User: The target is an archaeal core-binding (CB) domain-containing protein.

Target sequence: MLDLHRYGAKYESGKRFVLNSSLSQHNKDLILKFDQHMQLIGVGKPRIMKYFDKITRLGIWLNKDFEQATKEDIEKVVISIHQRIDLAKATKIDYNIILKRFYKWLLGHEEEYPRQVKWLKTLG

Starting minibinder: DRFLENYNFLYRILRERGGFSEDEARFMIEEIIQMLYEQGIDFANLSPSELRRVLKEFLYYYFLFDDDDDDDDDDDDYEYLKYFLDFIFFDD

Folding the sequences together gives this model.
């Protein structure tokens, strides 16, 4: 019933959310490069829009260049996300998936998760 | 007005079965309404079964459908999300 591939207008709104955020220009540029990667591997635009929103929030909470975040930095952010009562369990798991995919692209060598996120497990 | 009734129908599913917050549920419903509008479909005219169908299609696409193009390491996370979506629509 839904034609999800026609959802381009919200993708552009999501990109604008990244660009208008309080993130450093460095981190904004990284998110936009990740967007290009996601499109190359066939990720649908509604999912990319979600990645724009979630990665922007992660970057704000980390409050440093994505490449400089340590495992401990990411652990603290993940714990704070999982303790929130205003997020569904599915949303918390989605943050873990997004973190792992983003860092695999950013710091991973081809197909391996780097140390910063390799330890992440969802509750099931 | 069927629009409000249909909105509240999805909202209850998302809040009560999905555990989504008020903001999360509103975002998802508004995205569904916008997608339908771009296809020329009037949200107010959908039946309860059509509402459940579009919600299921949206949640599957939003969480799962583009999963695992080149990555087999996340199977446990995606298996949980598949189970979660089945739970939301269990009594269907």
């Amino acid at each position: 019933m839904l034609d999800l591939h026609r959802y381009g207008a919200k993708y552009e709104s999501g990109k604008r959310f990244v660009l208008n955020s309080s993130l450093s220009q460095h981190n904004k540029d990284l998110i936009l490069k990740f967007d290009q990667h996601m499109q190359l591997i066939g990720v649908g635009k509604p999912r990319i829009m979600k990645y724009f929103d979630k990665i922007t929030r992660l970057g704000i909470w980390l409050n440093k260049d994505f490449e400089q975040a340590t495992k401990e930095d990411i652990e603290k952010v993940v714990i704070s996300i999982h303790q929130r009562i205003d997020l569904a369990k599915a949303t918390k798991i989605d943050y873990n998936i997004i973190l792992k995919r983003f860092y695999k692209w950013l710091l991973g060598h081809e197909e391996e998760y780097p140390r910063q996120v390799k330890w992440l497990k969802t509750l099931g | 007005d069927r629009f409000l009734e249909n909105y509240n129908f999805l909202y209850r599913i998302l809040r009560e079965r999905g555990g989504f917050s008020e903001d999360e549920a509103r975002f998802m419903i508004e995205e569904i309404i916008q997608m339908l509008y771009e296809q020329g479909i009037d949200f107010a005219n959908l039946s309860p079964s059509e509402l459940r169908r579009v919600l299921k299609e949206f949640l599957y696409y939003y969480f799962l459908f583009d999963d695992d193009d080149d990555d087999d390491d996340d199977d446990d996370d995606y298996e949980y999300l598949k189970y979660f979506l089945d739970f939301i629509f269990f009594d269907d």

Model: Every structure and outcome here is a computed prediction, and none comes from an experiment.

User: The first change is D77N. In helix 4, the binder's Asp77 contacts target Ile93, Ile97 and Thr122 and forms a salt bridge with Lys100. What happens?

Model: The design scores above the start and becomes the running best. Asn77 gives up Lys100 and Thr122, keeps the isoleucines and hydrogen-bonds to target Asn96. A neutral amide probably tolerates these greasy neighbors better than a charge does.

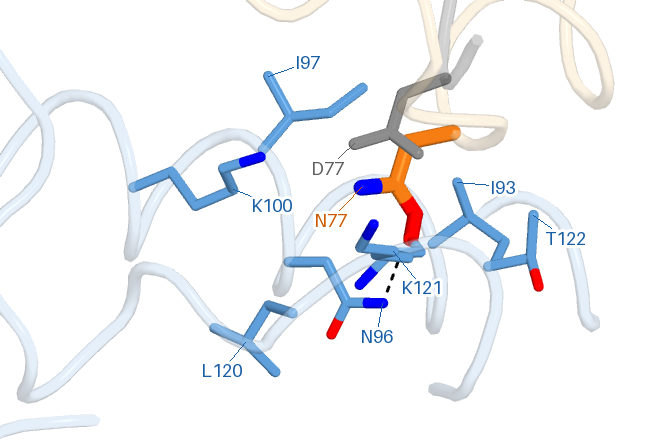
D77N (old side chain gray, new orange) near target Ile93, Asn96, Ile97 and Lys100 (blue). In every panel, a dashed line is a polar contact in that particular model; some don't hold up in repeat predictions, and the text doesn't count them.

User: What about Y80W? Tyr80, further along that helix, rests against target Lys89 and Ile93.

Model: It scores below the running best. Trp80 touches target Ala90, Ile93 and Gly124. Binder Phe65 moves onto target Ile97, while Asn77 loses Ile93 and Asn96, so the larger ring may unsettle its surroundings.

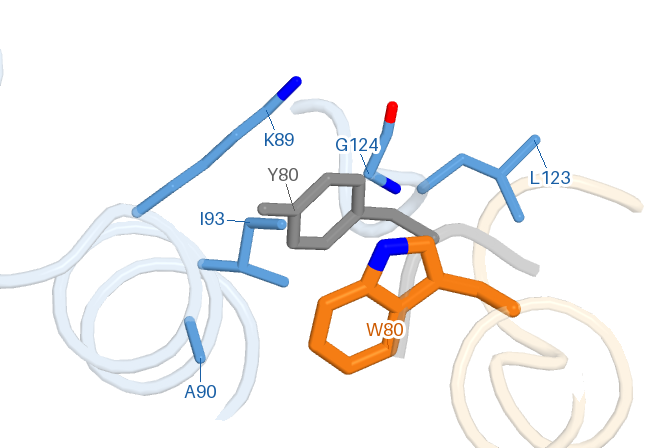
Y80W with target Lys89, Ala90, Ile93 and Gly124.

User: And D71E/Y80W? The binder's loop residue Asp71 only grazes target Tyr113.

Model: This pair also scores below. Glu71 finds no lasting partner, and Trp80 meets target Ala90 and Ile93. Again Phe65 reaches Ile97 and Asn77 loses its hydrogen bond, suggesting the same disturbance.

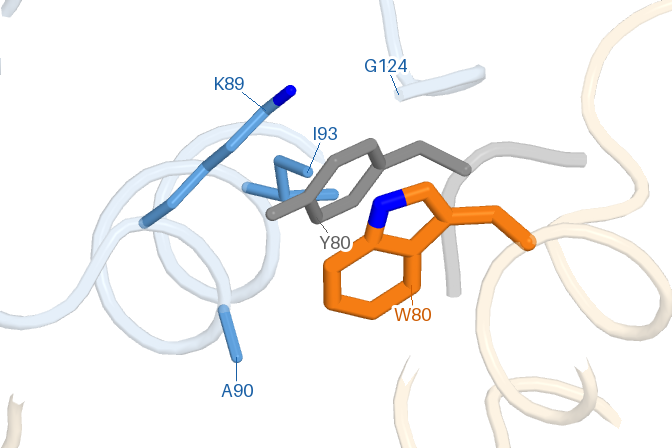
Y80W beside target Lys89, Ala90 and Ile93.

User: How does Y80V do at that same Lys89 and Ile93 site?

Model: Valine scores below the running best's tyrosine. It only brushes target Ile93 and Leu123, and is probably too short to cover the surface a ring reaches.

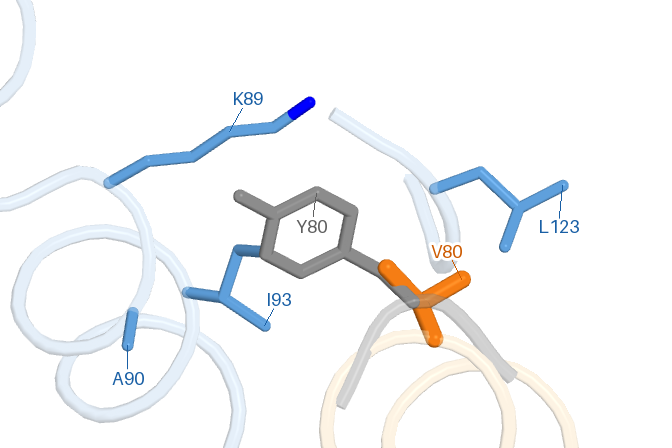
Y80V with target Lys89, Ile93 and Leu123.

User: Next is D66A, where the binder's loop aspartate lies against target Arg47.

Model: The score falls below the running best. The binder shifts, and Ala66 hardly reaches target Arg47 or Arg101. An acid may help position the loop near these positive charges.

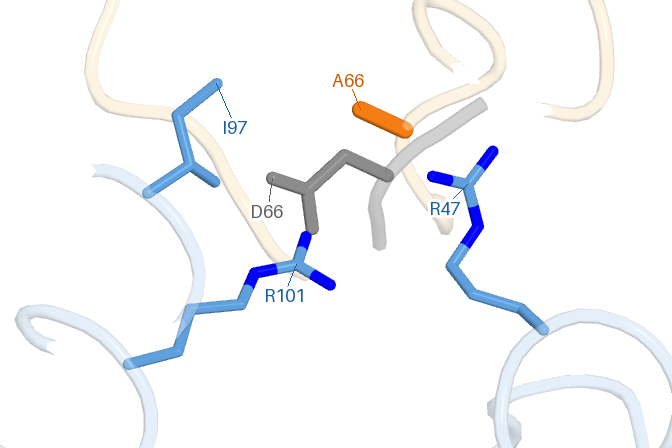
D66A near target Arg47 and Arg101.

User: Consider Q34D/Y61A/N77D. Gln34 in helix 2 touches target Tyr7. Tyr61 in helix 3 covers Leu4 and Pro46, its backbone bonded to Arg47. Asn77 contacts Ile93, Asn96 and Ile97.

Model: Together they score below the running best. Asp34 gains a salt bridge to target Lys10, but Ala61 keeps only the backbone bond and Asp77 loses Asn96. The missing ring and restored charge could both contribute.

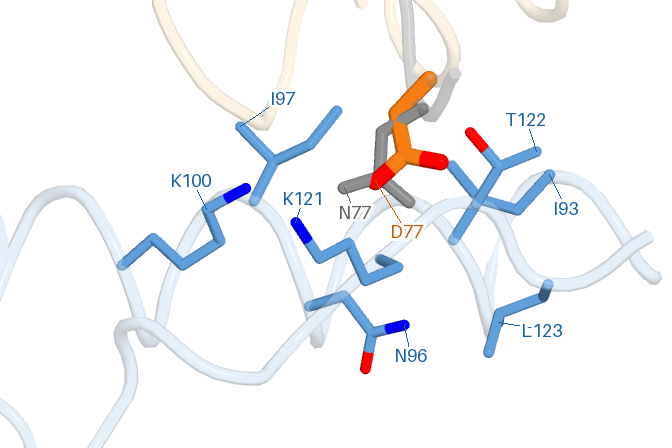
N77D among target Ile93, Asn96, Ile97 and Thr122.

User: What of G18A/F63R/Y80H? Gly18 in helix 1 skims target Ala88, Phe63 in helix 3 sits against Ala90 and Asp94, and Tyr80 against Lys89 and Ile93.

Model: That design scores far below, with no reliable placement on the target. Putting more polar side chains on both sides of Ala90 may spoil a hydrophobic patch, though no change is isolated.

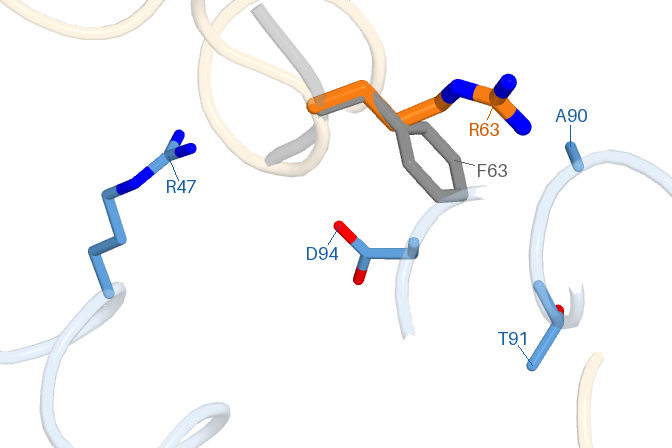
F63R overlaid on the earlier pose, near target Ala90 and Asp94.

User: And E31L/D75S? Glu31 in helix 2 touches target Lys10, and the loop's Asp75 forms a salt bridge with Lys100.

Model: Its score is far below the running best, and the binding mode is unresolved. Each change removes an acid beside a target lysine, so lost charge pairing is a plausible cause.

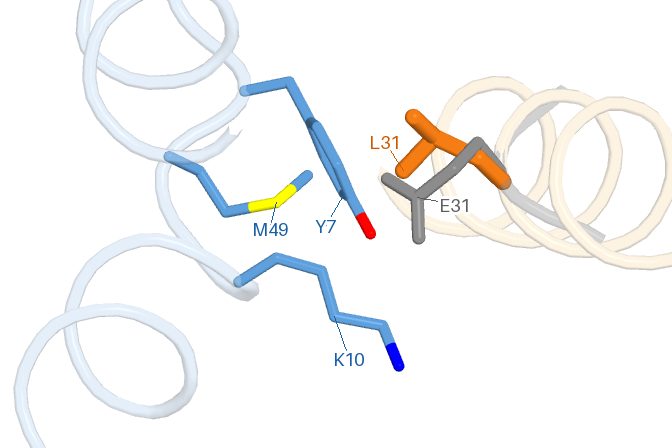
E31L overlaid on the earlier pose, near target Tyr7 and Lys10.

User: How about F27M/N77L? Binder Phe27 scarcely meets target Met49, while Asn77 sits by the isoleucines and bonds to Asn96.

Model: The pair scores far below, and the prediction settles on no dependable arrangement. Leucine's side chain cannot hydrogen-bond to Asn96, but losing Phe27 might also disturb the binder's fold.

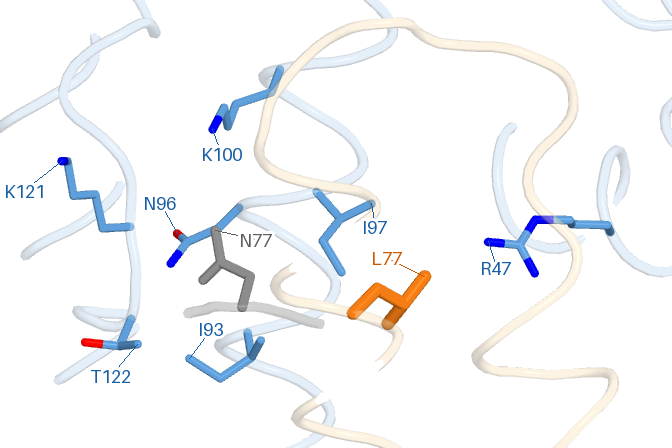
N77L overlaid on the earlier pose, near target Ile93, Asn96 and Ile97.

User: Now take Q34D/F65G/Y80W. Gln34 touches target Tyr7, the loop's Phe65 bonds through its backbone to Arg47, and Tyr80 meets Lys89 and Ile93.

Model: This one scores above and is the new running best. Asp34 forms a salt bridge with target Lys45 and touches Lys10, Gly65 just brushes Arg47, and Trp80 spans Lys89, Ala90 and Ile93. Q34D and Y80W both appeared in lower-scoring designs, so context seems to matter. Removing Phe65 may let the interface accommodate tryptophan, but no change can take sole credit.

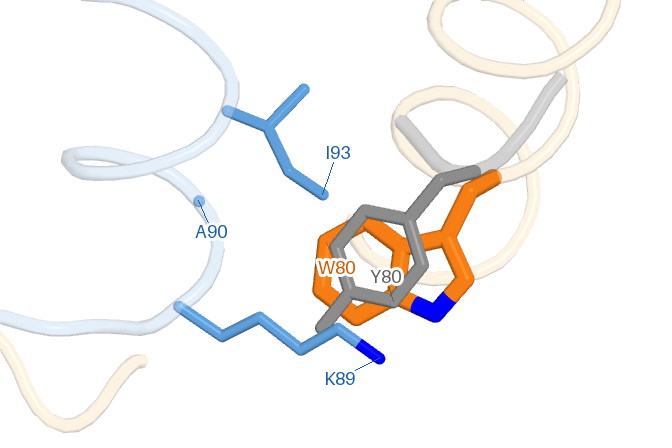
Y80W against target Lys89, Ala90 and Ile93.

User: What does E50W do? Glu50 in helix 3 lies against target Met1.

Model: It scores far below the new running best. Trp50 makes no stable target contact, and contacts along binder helix 2 rearrange. A bulky ring seems unsuited to this edge, though the contacts hardly explain so large a drop.

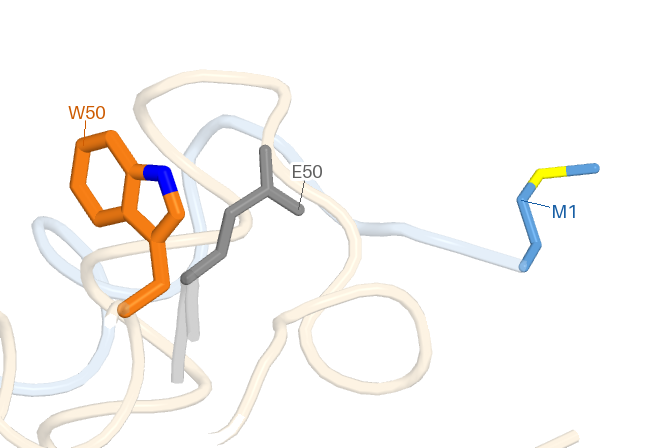
E50W near target Met1.

User: And D34E/D70N? Asp34 contacts target Lys10 and Lys45, while the loop's Asp70 has no regular partner.

Model: The design scores about level with the running best, which stays. Glu34 hydrogen-bonds to target Tyr7 and pairs with Lys10, and Asn70 remains unengaged. Either acid seems able to find a lysine here.

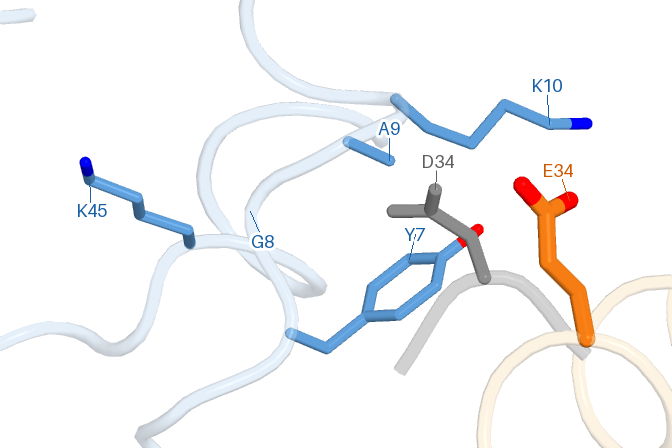
D34E with target Tyr7, Lys10 and Lys45.

User: Next comes E31H/G65Y/Y78A. Glu31 now touches target Pro46 and Met49, Gly65 is at the edge of Arg47, and Tyr78 in helix 4 rests on Ile97.

Model: These score far below, leaving the binder's position uncertain. Losing an acid, restoring loop bulk and uncovering Ile97 are all possible causes.

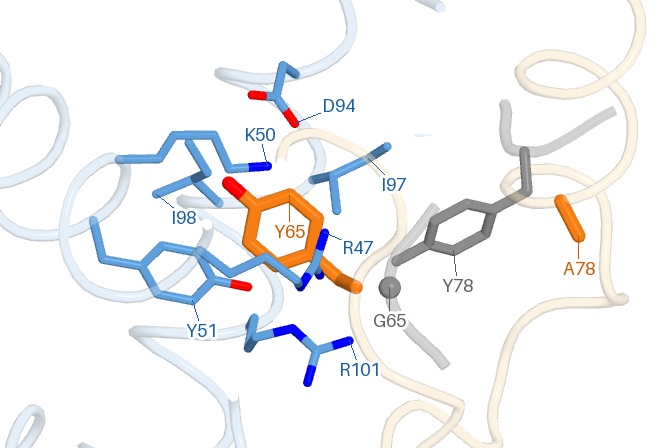
G65Y/Y78A overlaid on the earlier pose, near target Arg47, Ile97 and Arg101.

User: What about D76P/Y83S? Both lie in binder helix 4, and neither holds a steady target contact.

Model: The pair scores above the running best and replaces it. Pro76 touches target Lys121, while Ser83 stays off the target. Binder Ser21 and Glu24 regain contacts with target Asp86 and Leu87. Proline may stiffen the start of the helix, but its effect cannot be separated from serine's.

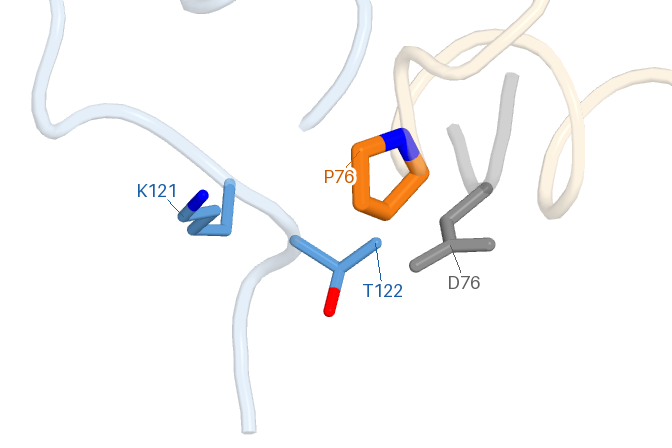
D76P near target Lys121 and Thr122.

User: How does M35L/F58Y fare? Met35 in helix 2 nestles among target Leu2, Leu4 and Tyr7, and Phe58 in helix 3 grazes Leu2.

Model: It scores far below the running best. The binder docks differently, with Leu35 near target Ile97, Lys100 and Tyr113, and Tyr58 on Leu123. A branched side chain or added hydroxyl may fit poorly around Leu2.

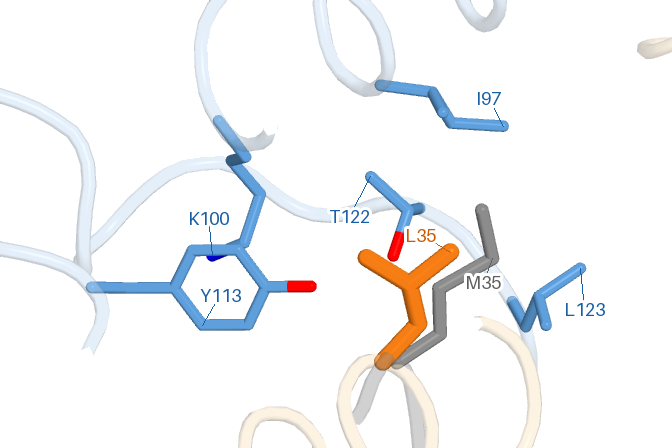
M35L in overlaid binders, with target Ile97, Lys100 and Tyr113.

User: And E24D/R53K/L64V? Glu24 in helix 2 touches target Leu87 and hydrogen-bonds to Thr91 and the Ala88 backbone. Binder Arg53 and Leu64 lightly contact Met1 and Arg47, respectively.

Model: The result scores far below, without a trustworthy docking position. Aspartate may be too short for Glu24's hydrogen bonds, although the other changes could contribute.

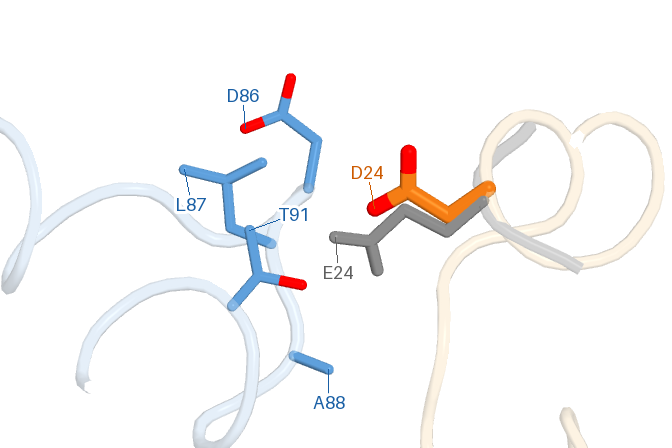
E24D overlaid on the earlier pose, near target Leu87, Ala88 and Thr91.

User: Which design is best overall, and what does this target want?

Model: The best carries Q34D/F65G/D76P/D77N/Y80W/Y83S. It scores far above the start, with a confidently predicted interface.

Final sequence: DRFLENYNFLYRILRERGGFSEDEARFMIEEIIDMLYEQGIDFANLSPSELRRVLKEFLYYYFLGDDDDDDDDDDPNYEWLKSFLDFIFFDD

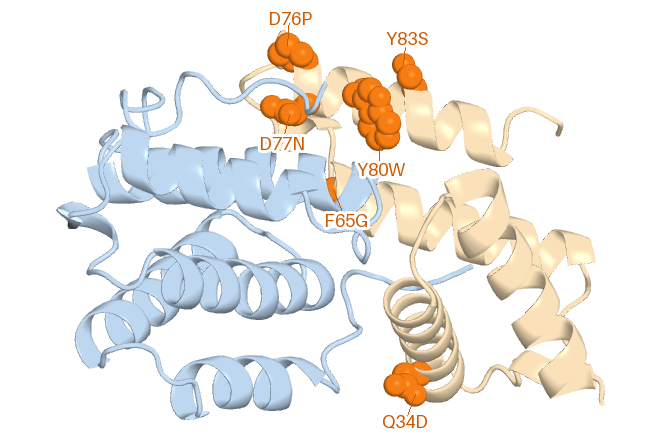
The final complex, target pale blue and binder pale orange, with changed side chains as orange spheres.

The predictions favor hydrophobic cover in two regions. Binder Met35, Leu36, Val54 and Tyr61 cover the target's Met1, Leu2, Leu4 and Pro46. Binder Phe63, Tyr78, Trp80, Leu81 and Phe84 cover its Ala90, Ile93 and Ile97. Position 80 prefers a ring, with tryptophan favored only alongside Asp34 and Gly65.

Around these patches, they favor binder Asn77 facing target Asn96, Glu24 reaching Ala88 and Thr91, and acids at 31, 34, 66 and 75 near the target's lysines and arginines. Pro76 and Ser83 are favored as a pair.

The single changes argue against Asp77, Val80, Ala66 and Trp50. Combined changes suggest, less certainly, avoiding a shorter residue at 24, lost acids at 31 or 75, lost rings at 61, 63 or 78, and altered packing at 35 and 58.